# A nanobody against bacterial N-acetylglutamate synthase

The binder, a nanobody, covers a surface of bacterial N-acetylglutamate synthase made mostly of strands, along with nearby loop residues and the end of the chain shown. Nonpolar side chains lie there among histidines and charged groups.

Target sequence: MANENNIDYDGKSFIPKLNSANGEVSEQTVFHYHQKDTVIWAEYAGGDILKGFLIGTVDEAGMLDFTYQHLNIKKEIKIGKCHSIPVVLKANCIELHEQWQWLNGDHSKGTSILIEI

Starting binder sequence: QVQLQESGGGLVQAGGSLRLSCTTSGRTSEIRILSWFRQAPGEEREFVGAIIVRFGITYYADSVKGRFTISRDNAKNTFYLQMNSLKTEDTAVYYCAARTITTSGGWISPIYWGQGTQVTVSS

Predicted starting complex, target first:
């Protein structure tokens, strides 16, 4: 699924779509992405997350693979990995469809959707 | 900062329609999401729908999808919730809420709430 109009994540902001039952990310959390070449990173905060960061790569189809870590309001450090698939909507609005897994704690997995704002 | 004021609530019979307004003021150009929530007595606040301001993309809760529509009038800094085919279970106080983004001290997204407007759907 190559996209001739390569997605540029630099400067884009996303929020979670509702309903991830076992993630800590909420609709109040904002992700702000940066990109240089094939490297992406982002910062995030809001809701139960005091501060978070992610870093990883983007492939030629615009798919992301990254690790993330954040400090929650209980002062716990949470660490995970994520594979993120872009879905382009009308007006070139992007949804990120994510498959993630905690790397500390119970190692549970989940899915979530982020929407561009 | 952003201020929000809802209006247009009232009493309506089941099957009827009602349009709520959310008038925004202050730093309205910073609004990224305008959302509607509702709360019935003794229940938690429930998401109704939202519009992503930059893209005009809307999202709705399953319970209102196909019956409610969010729109806006940029000239009046006003967002609307058109509610059609109303049911008694739609009875609630309806709130609009705006999320902005600020870069001061990092990427923070404050949320601002209106005061709410009562909608009562009678059988």
């Amino acid at each position: 699924m190559a996209n001739e109009n390569n997605i540029d994540y630099d400067g884009k902001s996303f929020i979670p779509k509702l309903n991830s039952a076992n993630g800590e990310v909420s609709e109040q959390t904002v992700f702000h992405y940066h990109q240089k070449d094939t490297v992406i990173w982002a910062e995030y905060a809001g809701g139960d997350i005091l501060k978070g960061f992610l870093i990883g790569t983007v492939d030629e189809a615009g798919m992301l693979d990254f690790t993330y870590q954040h400090l929650n309001i209980k002062k716990e450090i949470k660490i995970g990995k994520c594979h993120s698939i872009p879905v382009v909507l009308k007006a070139n609005c992007i949804e990120l469809h994510e498959q993630w897994q905690w790397l500390n704690g119970d190692h549970s997995k989940g899915t979530s959707i982020l929407i561009e704002i | 900062q952003v201020q929000l004021q809802e209006s247009g609530g009232g009493l309506v019979q089941a099957g009827g329609s009602l349009r709520l307004s959310c008038t925004t003021s202050g730093r309205t150009s910073e609004i990224r999401i305008l959302s509607w929530f509702r709360q019935a007595p003794g229940e938690e606040r429930e998401f109704v729908g939202a519009i992503i301001v930059r893209f005009g993309i809307t999202y709705y809760a399953d319970s209102v999808k196909g019956r409610f529509t969010i729109s806006r009038d940029n000239a009046k800094n006003t967002f609307y919730l058109q509610m059609n085919s109303l049911k008694t279970e739609d009875t609630a106080v309806y709130y609009c809420a705006a999320r902005t983004i600020t870069t001061s001290g990092g990427w923070i997204s404050p949320i601002y709430w209106g005061q709410g407007t009562q909608v009562t759907v009678s059988s």

Every structure and binding outcome here is computed rather than measured. Numbering runs sequentially along each chain, without an antibody numbering scheme. All mutations are in the binder's binding loops, CDR1 to CDR3, and each mutant is built on the running best and compared with it.

## Positions across the binding loops

Suppose someone swaps G to R at position 106. Is that an upgrade for binding?

Prediction: No, a large downgrade. G106 in CDR3 has no steady target contact, and with arginine there the binder cannot be placed confidently. The loop may need glycine's small size or backbone freedom.

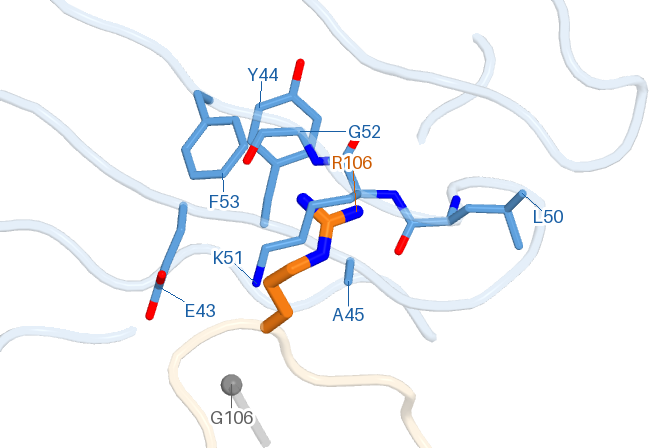
G to R at position 106, laid onto the earlier pose, with the old residue gray, the new one orange and target E43, Y44, A45 and L50 to F53 blue. The close-ups each come from a single predicted structure, whose polar contacts are dashed; the description keeps to bonds found in a majority of the models.

Does I to L at position 33 disrupt the binder's association with the target?

Prediction: No, association is promoted, and this mutant becomes the running best. In CDR1, isoleucine rests against target I15 and I117, while leucine keeps only I15. Binder R32 gains a hydrogen bond to the target's I117 backbone and binder R99 reaches target V30, although framework F47 leaves target L18. Leucine's different branching may let its neighbours settle better.

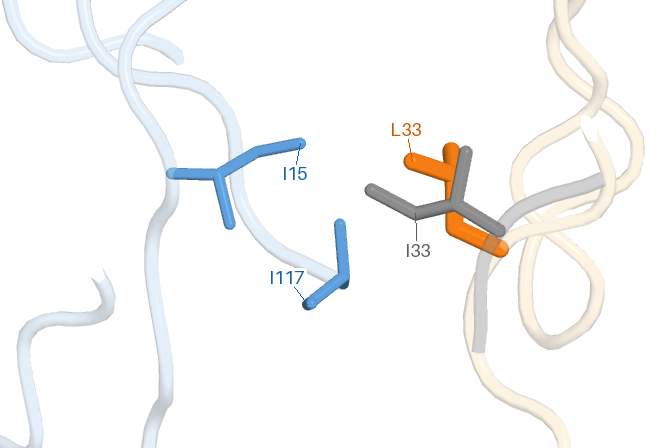
I to L at position 33, with target I15 and I117.

How is the thermodynamic favourability of binding affected by I to V at position 52?

Prediction: It goes up, and V52 is carried forward. This CDR2 side chain loses a carbon but still lies against target I115 and I117. The unchanged contacts do not explain the gain.

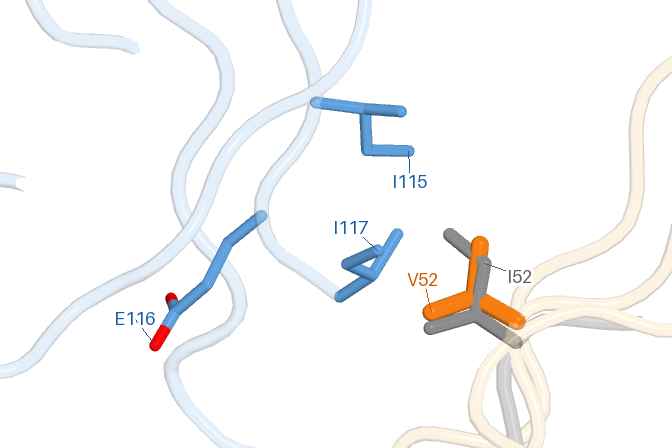
I to V at position 52, with target I115, E116 and I117.

Could you say whether the binder attaches better after R to I at position 32, Y to D at position 59 and W to N at position 107?

Prediction: No, it attaches far less well. In CDR1, I32 still touches target I117 but cannot make arginine's hydrogen bond. In CDR2, D59 forms a salt bridge with target K17 but gives up tyrosine's contacts with L18 and I115. In CDR3, N107 loses target H32 and S109 loses target V30. The blame cannot be assigned to one mutation.

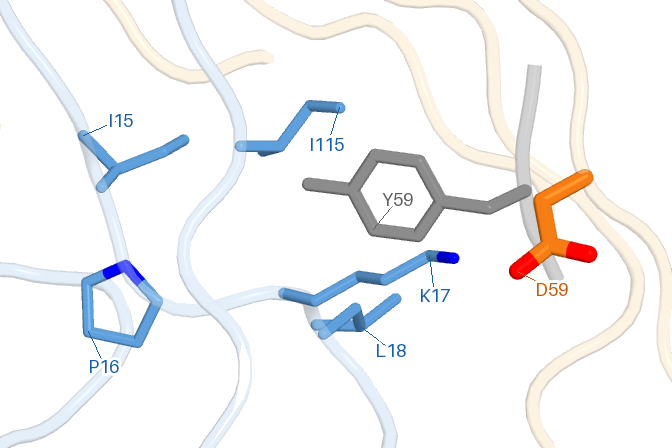
Y to D at position 59, with target K17, L18 and I115.

Tighter or looser binding after R to F at position 32, I to V at position 57 and R to Y at position 99?

Prediction: Looser. Binder F32 adds contact with target I15 but loses the hydrogen bond to I117, and the shorter V57 in CDR2 no longer reaches target L89. In CDR3, Y99 leans on target E27, whereas arginine hydrogen bonds to the backbone of E27 and Q28. The whole binder also shifts, which further obscures each mutation's share.

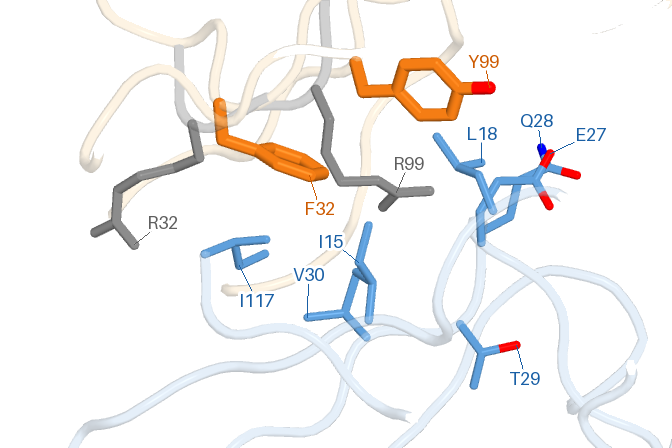
R to Y at position 99 and R to F at position 32, with target I15, E27, Q28 and I117.

## Around the target's last residue and neighbouring strands

If the binder carries I to N at position 101, does its binding get stronger?

Prediction: No, it weakens instead. I101 in CDR3 sits against target H32 and I117. Asparagine holds neither steadily, and binder S109 loses target V30. A polar amide seems a poor substitute for this nonpolar packing.

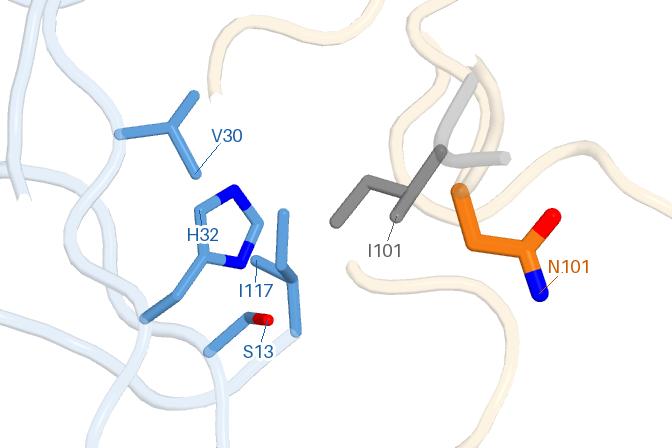
I to N at position 101, with target S13, V30, H32 and I117.

Suppose someone swaps L to M at position 33. Is that an upgrade?

Prediction: No, a downgrade. Both CDR1 side chains touch target I15, so the contacts leave the loss unexplained. Flexible, unbranched methionine may fit less snugly.

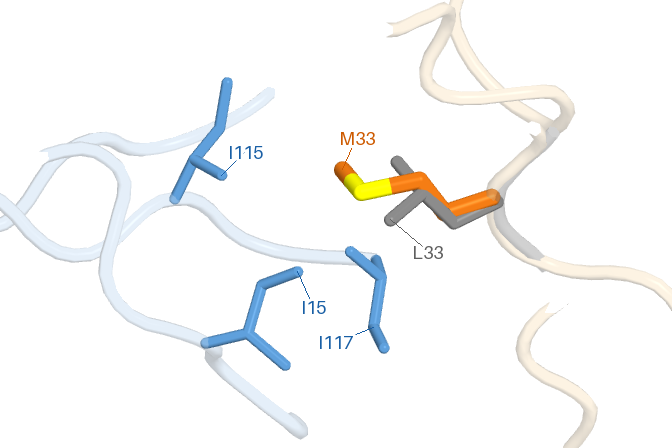
L to M at position 33, with target I15, I115 and I117.

Does F to W at position 55 disrupt association with the target?

Prediction: Yes, severely. Either ring at this CDR2 position meets target A91, C93, E116 and I117. With tryptophan, however, binder Y59 loses target I115, and binder R99 loses its hydrogen bond to target E27. The larger ring may be accommodated at the expense of other parts of the interface.

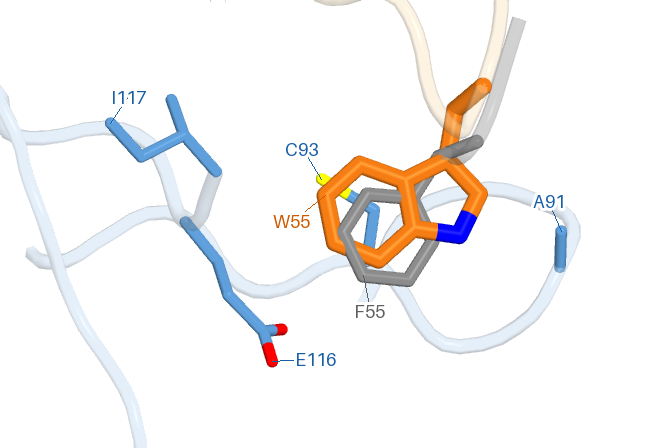
F to W at position 55, with target A91, C93, E116 and I117.

How does W to R at position 107 affect the thermodynamic favourability of binding?

Prediction: It is essentially unaffected, and the running best keeps W107. This CDR3 tryptophan rests on target H32, which arginine only grazes, and binder S109 loses target V30. These contacts appear to contribute little.

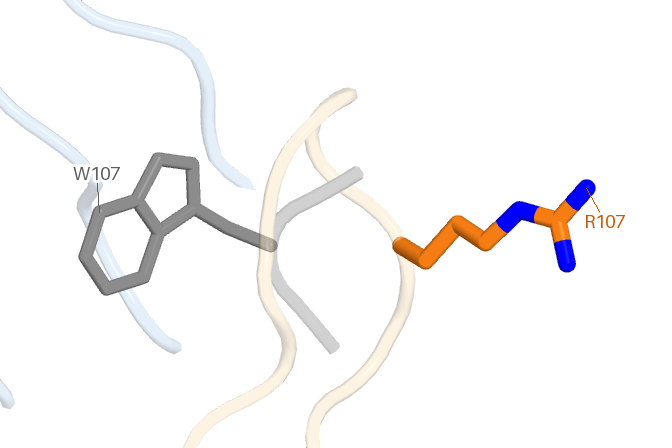
W to R at position 107, with the old binder laid onto the new pose and no target residue near enough to draw.

Could you say whether the binder attaches better after I to K at position 101?

Prediction: No, it attaches less well. Lysine gives up the CDR3 contacts with target H32 and I117, and binder R32 loses its hydrogen bond to I117. New contacts, including a salt bridge from binder R54 to target E116, do not compensate. As with asparagine, the likely cost is lost nonpolar packing.

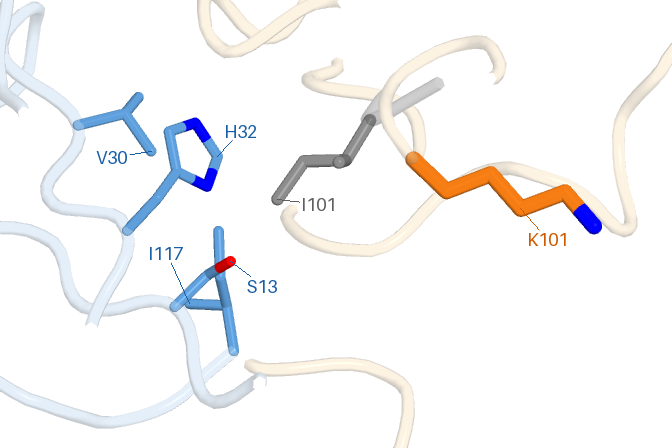
I to K at position 101, with target S13, V30, H32 and I117.

Tighter or looser binding after F to S at position 55?

Prediction: Looser. Phenylalanine spans target A91, C93, E116 and I117, but serine reaches only C93. Its CDR2 neighbours V52 and I57 lose some packing too, and new polar contacts with target E95 and E116 do not make up the difference. Since tryptophan also fares worse, this patch seems to suit a ring of phenylalanine's size.

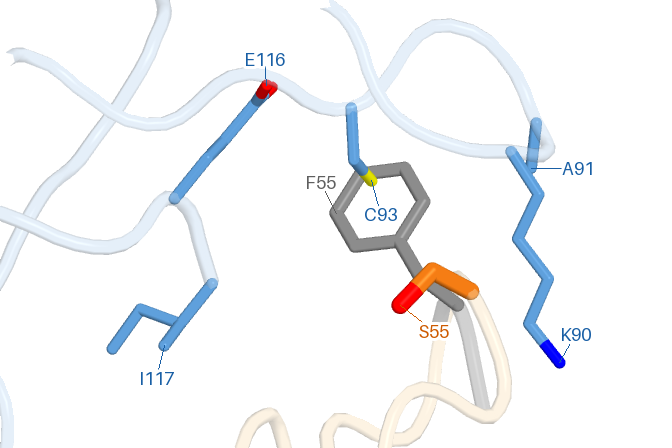
F to S at position 55, with target K90, A91, C93, E116 and I117.

If the binder carries L to G at position 33, does its binding get stronger?

Prediction: No, it weakens greatly. Without a side chain, this CDR1 position loses target I15 and only brushes I117, while binder R99 lets go of target Q28. Glycine probably leaves a gap that leucine fills well, and may loosen the loop.

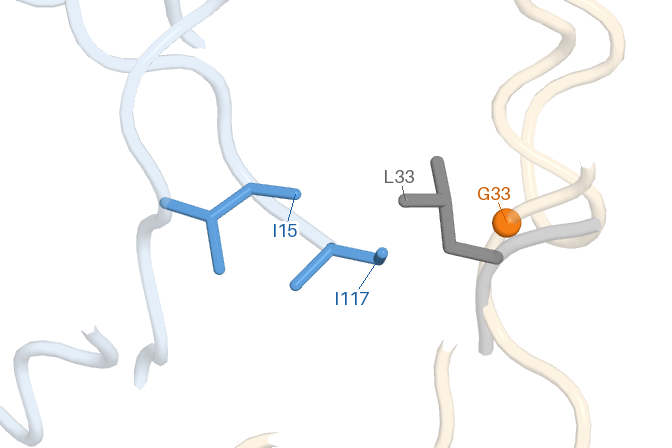
L to G at position 33, with target I15 and I117.

## The CDR2 and CDR3 surfaces

Suppose someone swaps I to Q at position 111. Is that an upgrade for binding?

Prediction: Yes, an upgrade, and Q111 joins the running best. Both residues make only glancing contact from CDR3 to target Q28, so the contacts offer no clear reason. An amide may suit that polar neighbour better than a hydrocarbon does.

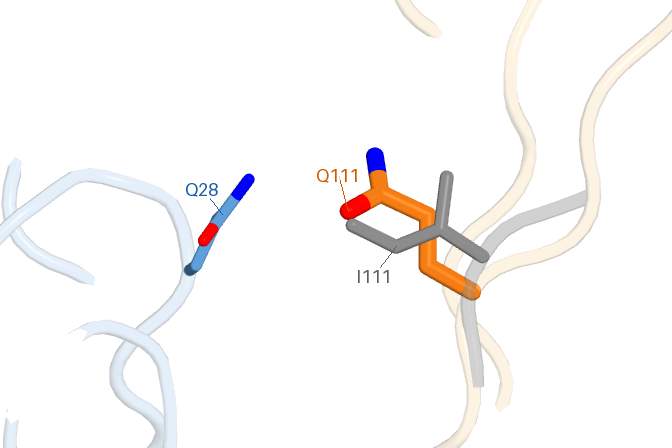
I to Q at position 111, with target Q28.

Does R to L at position 54 disrupt the binder's association with the target?

Prediction: Yes, association is badly disrupted. In the running best, R54 in CDR2 forms a salt bridge with target E116 and a hydrogen bond to the I117 backbone. Leucine's side chain can make neither, and no reliable bound arrangement emerges. Positive charge probably suits this acidic end of the target chain.

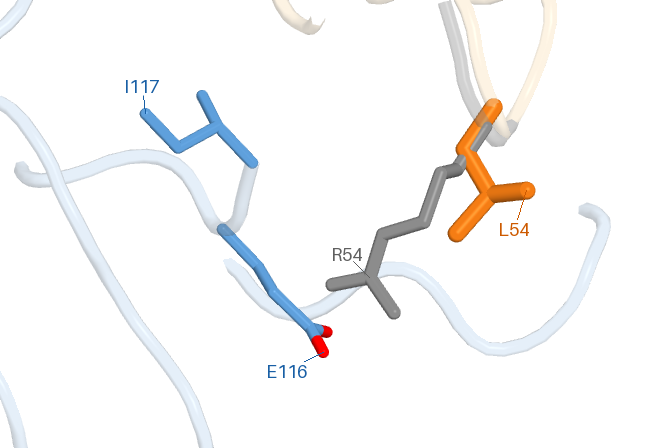
R to L at position 54, with target E116 and I117.

How is the thermodynamic favourability of binding affected by I to W at position 101?

Prediction: It goes down sharply. Isoleucine at this CDR3 position contacts target I117, whereas tryptophan lies against V30 instead. All the replacements tried here lose I117, which suggests that the site needs a compact shape as well as nonpolar character.

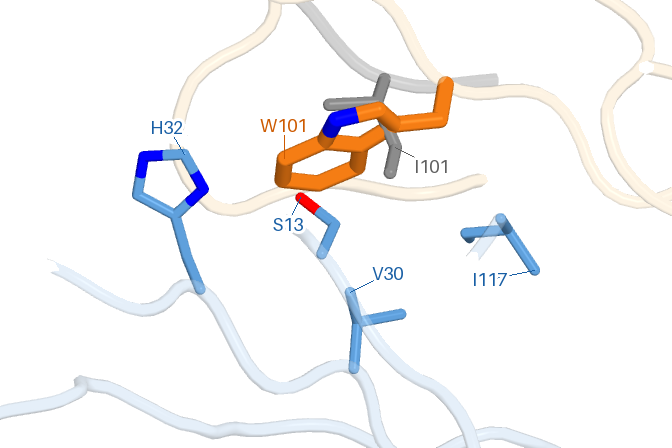
I to W at position 101, with target S13, V30, H32 and I117.

Could you say whether the binder attaches better after F to P at position 55, G to P at position 56 and R to K at position 99?

Prediction: No, it attaches far less well. Beforehand, binder F55 covers target A91, C93 and E116, binder G56 skims target K90, and binder R99 meets target Q28 and V30. The mutant's placement is too uncertain to assign contacts. Adjacent prolines may distort CDR2, but their effect cannot be separated from that of the CDR3 lysine.

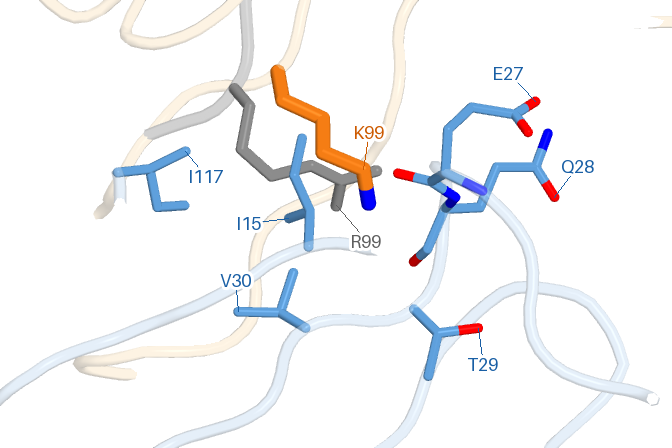
R to K at position 99, with target I15, E27, Q28 and V30.

Tighter or looser binding after W to K at position 107?

Prediction: Neither, really, so W107 stays. Lysine loses target H32 and finds no steady partner, while its CDR3 neighbour I101 picks up target S13. As with arginine, the ring appears dispensable.

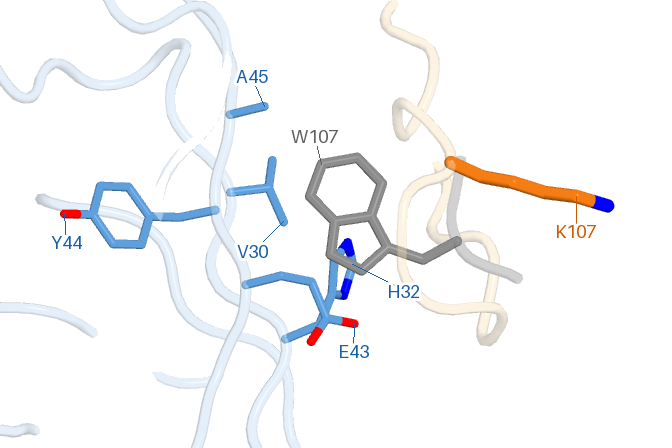
W to K at position 107, with target V30, H32, E43, Y44 and A45.

If the binder carries R to I at position 99, T to R at position 103 and P to A at position 110, does its binding get stronger?

Prediction: Yes, it gets stronger, and this mutant becomes the running best. All three mutations lie in CDR3. I99 keeps arginine's contact with target V30 but drops Q28, positions 103 and 110 have no steady contact before or after, and binder W107 gains target G11. Isoleucine may suit the nonpolar V30, or removing proline may relax the loop, but no mutation can take the credit alone.

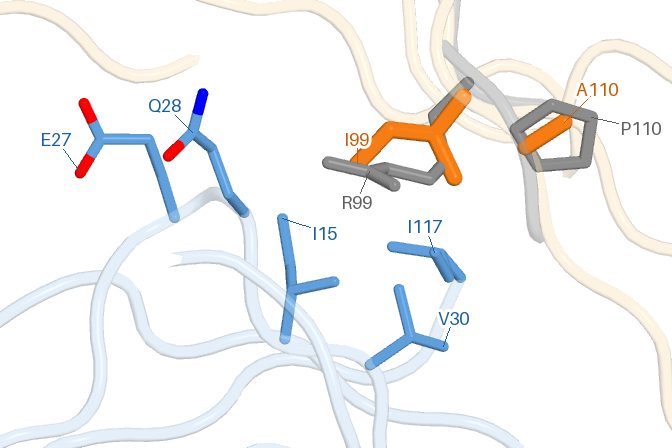
R to I at position 99 and P to A at position 110, with target I15, E27, Q28, V30 and I117.

## The whole interface

This last mutant is the overall best and is predicted to bind far better than the start. It carries L33, V52, I99, R103, A110 and Q111. In its confidently modelled interface, binder Q111 hydrogen bonds to target Q28, and framework F37 rests against target E27.

Final binder sequence: QVQLQESGGGLVQAGGSLRLSCTTSGRTSEIRLLSWFRQAPGEEREFVGAIVVRFGITYYADSVKGRFTISRDNAKNTFYLQMNSLKTEDTAVYYCAAITITRSGGWISAQYWGQGTQVTVSS

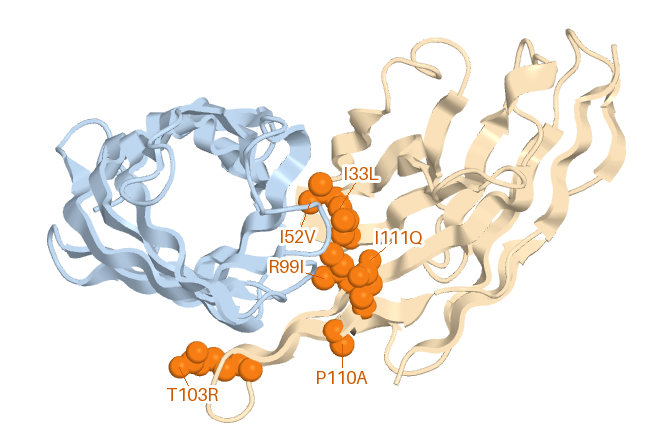
The final complex, with the target pale blue, the binder pale orange and side chains that differ from the start as orange spheres.

The predictions favour closely sized nonpolar side chains around target I15, I115 and I117: leucine at binder position 33, valine at 52 and isoleucine at 101. They also favour phenylalanine at binder position 55, over target A91 and C93, and arginine at 54, beside target E116 and the I117 backbone. Binder R32, I57 and Y59 add to the interface, though they are only mutated in combination.

Elsewhere in CDR3, the predictions prefer glutamine to isoleucine at 111, favour I99, R103 and A110 as a set, and tolerate arginine or lysine at 107. They argue against tryptophan or polar replacements at 55 and 101, glycine or methionine at 33, leucine at 54, and arginine in place of G106.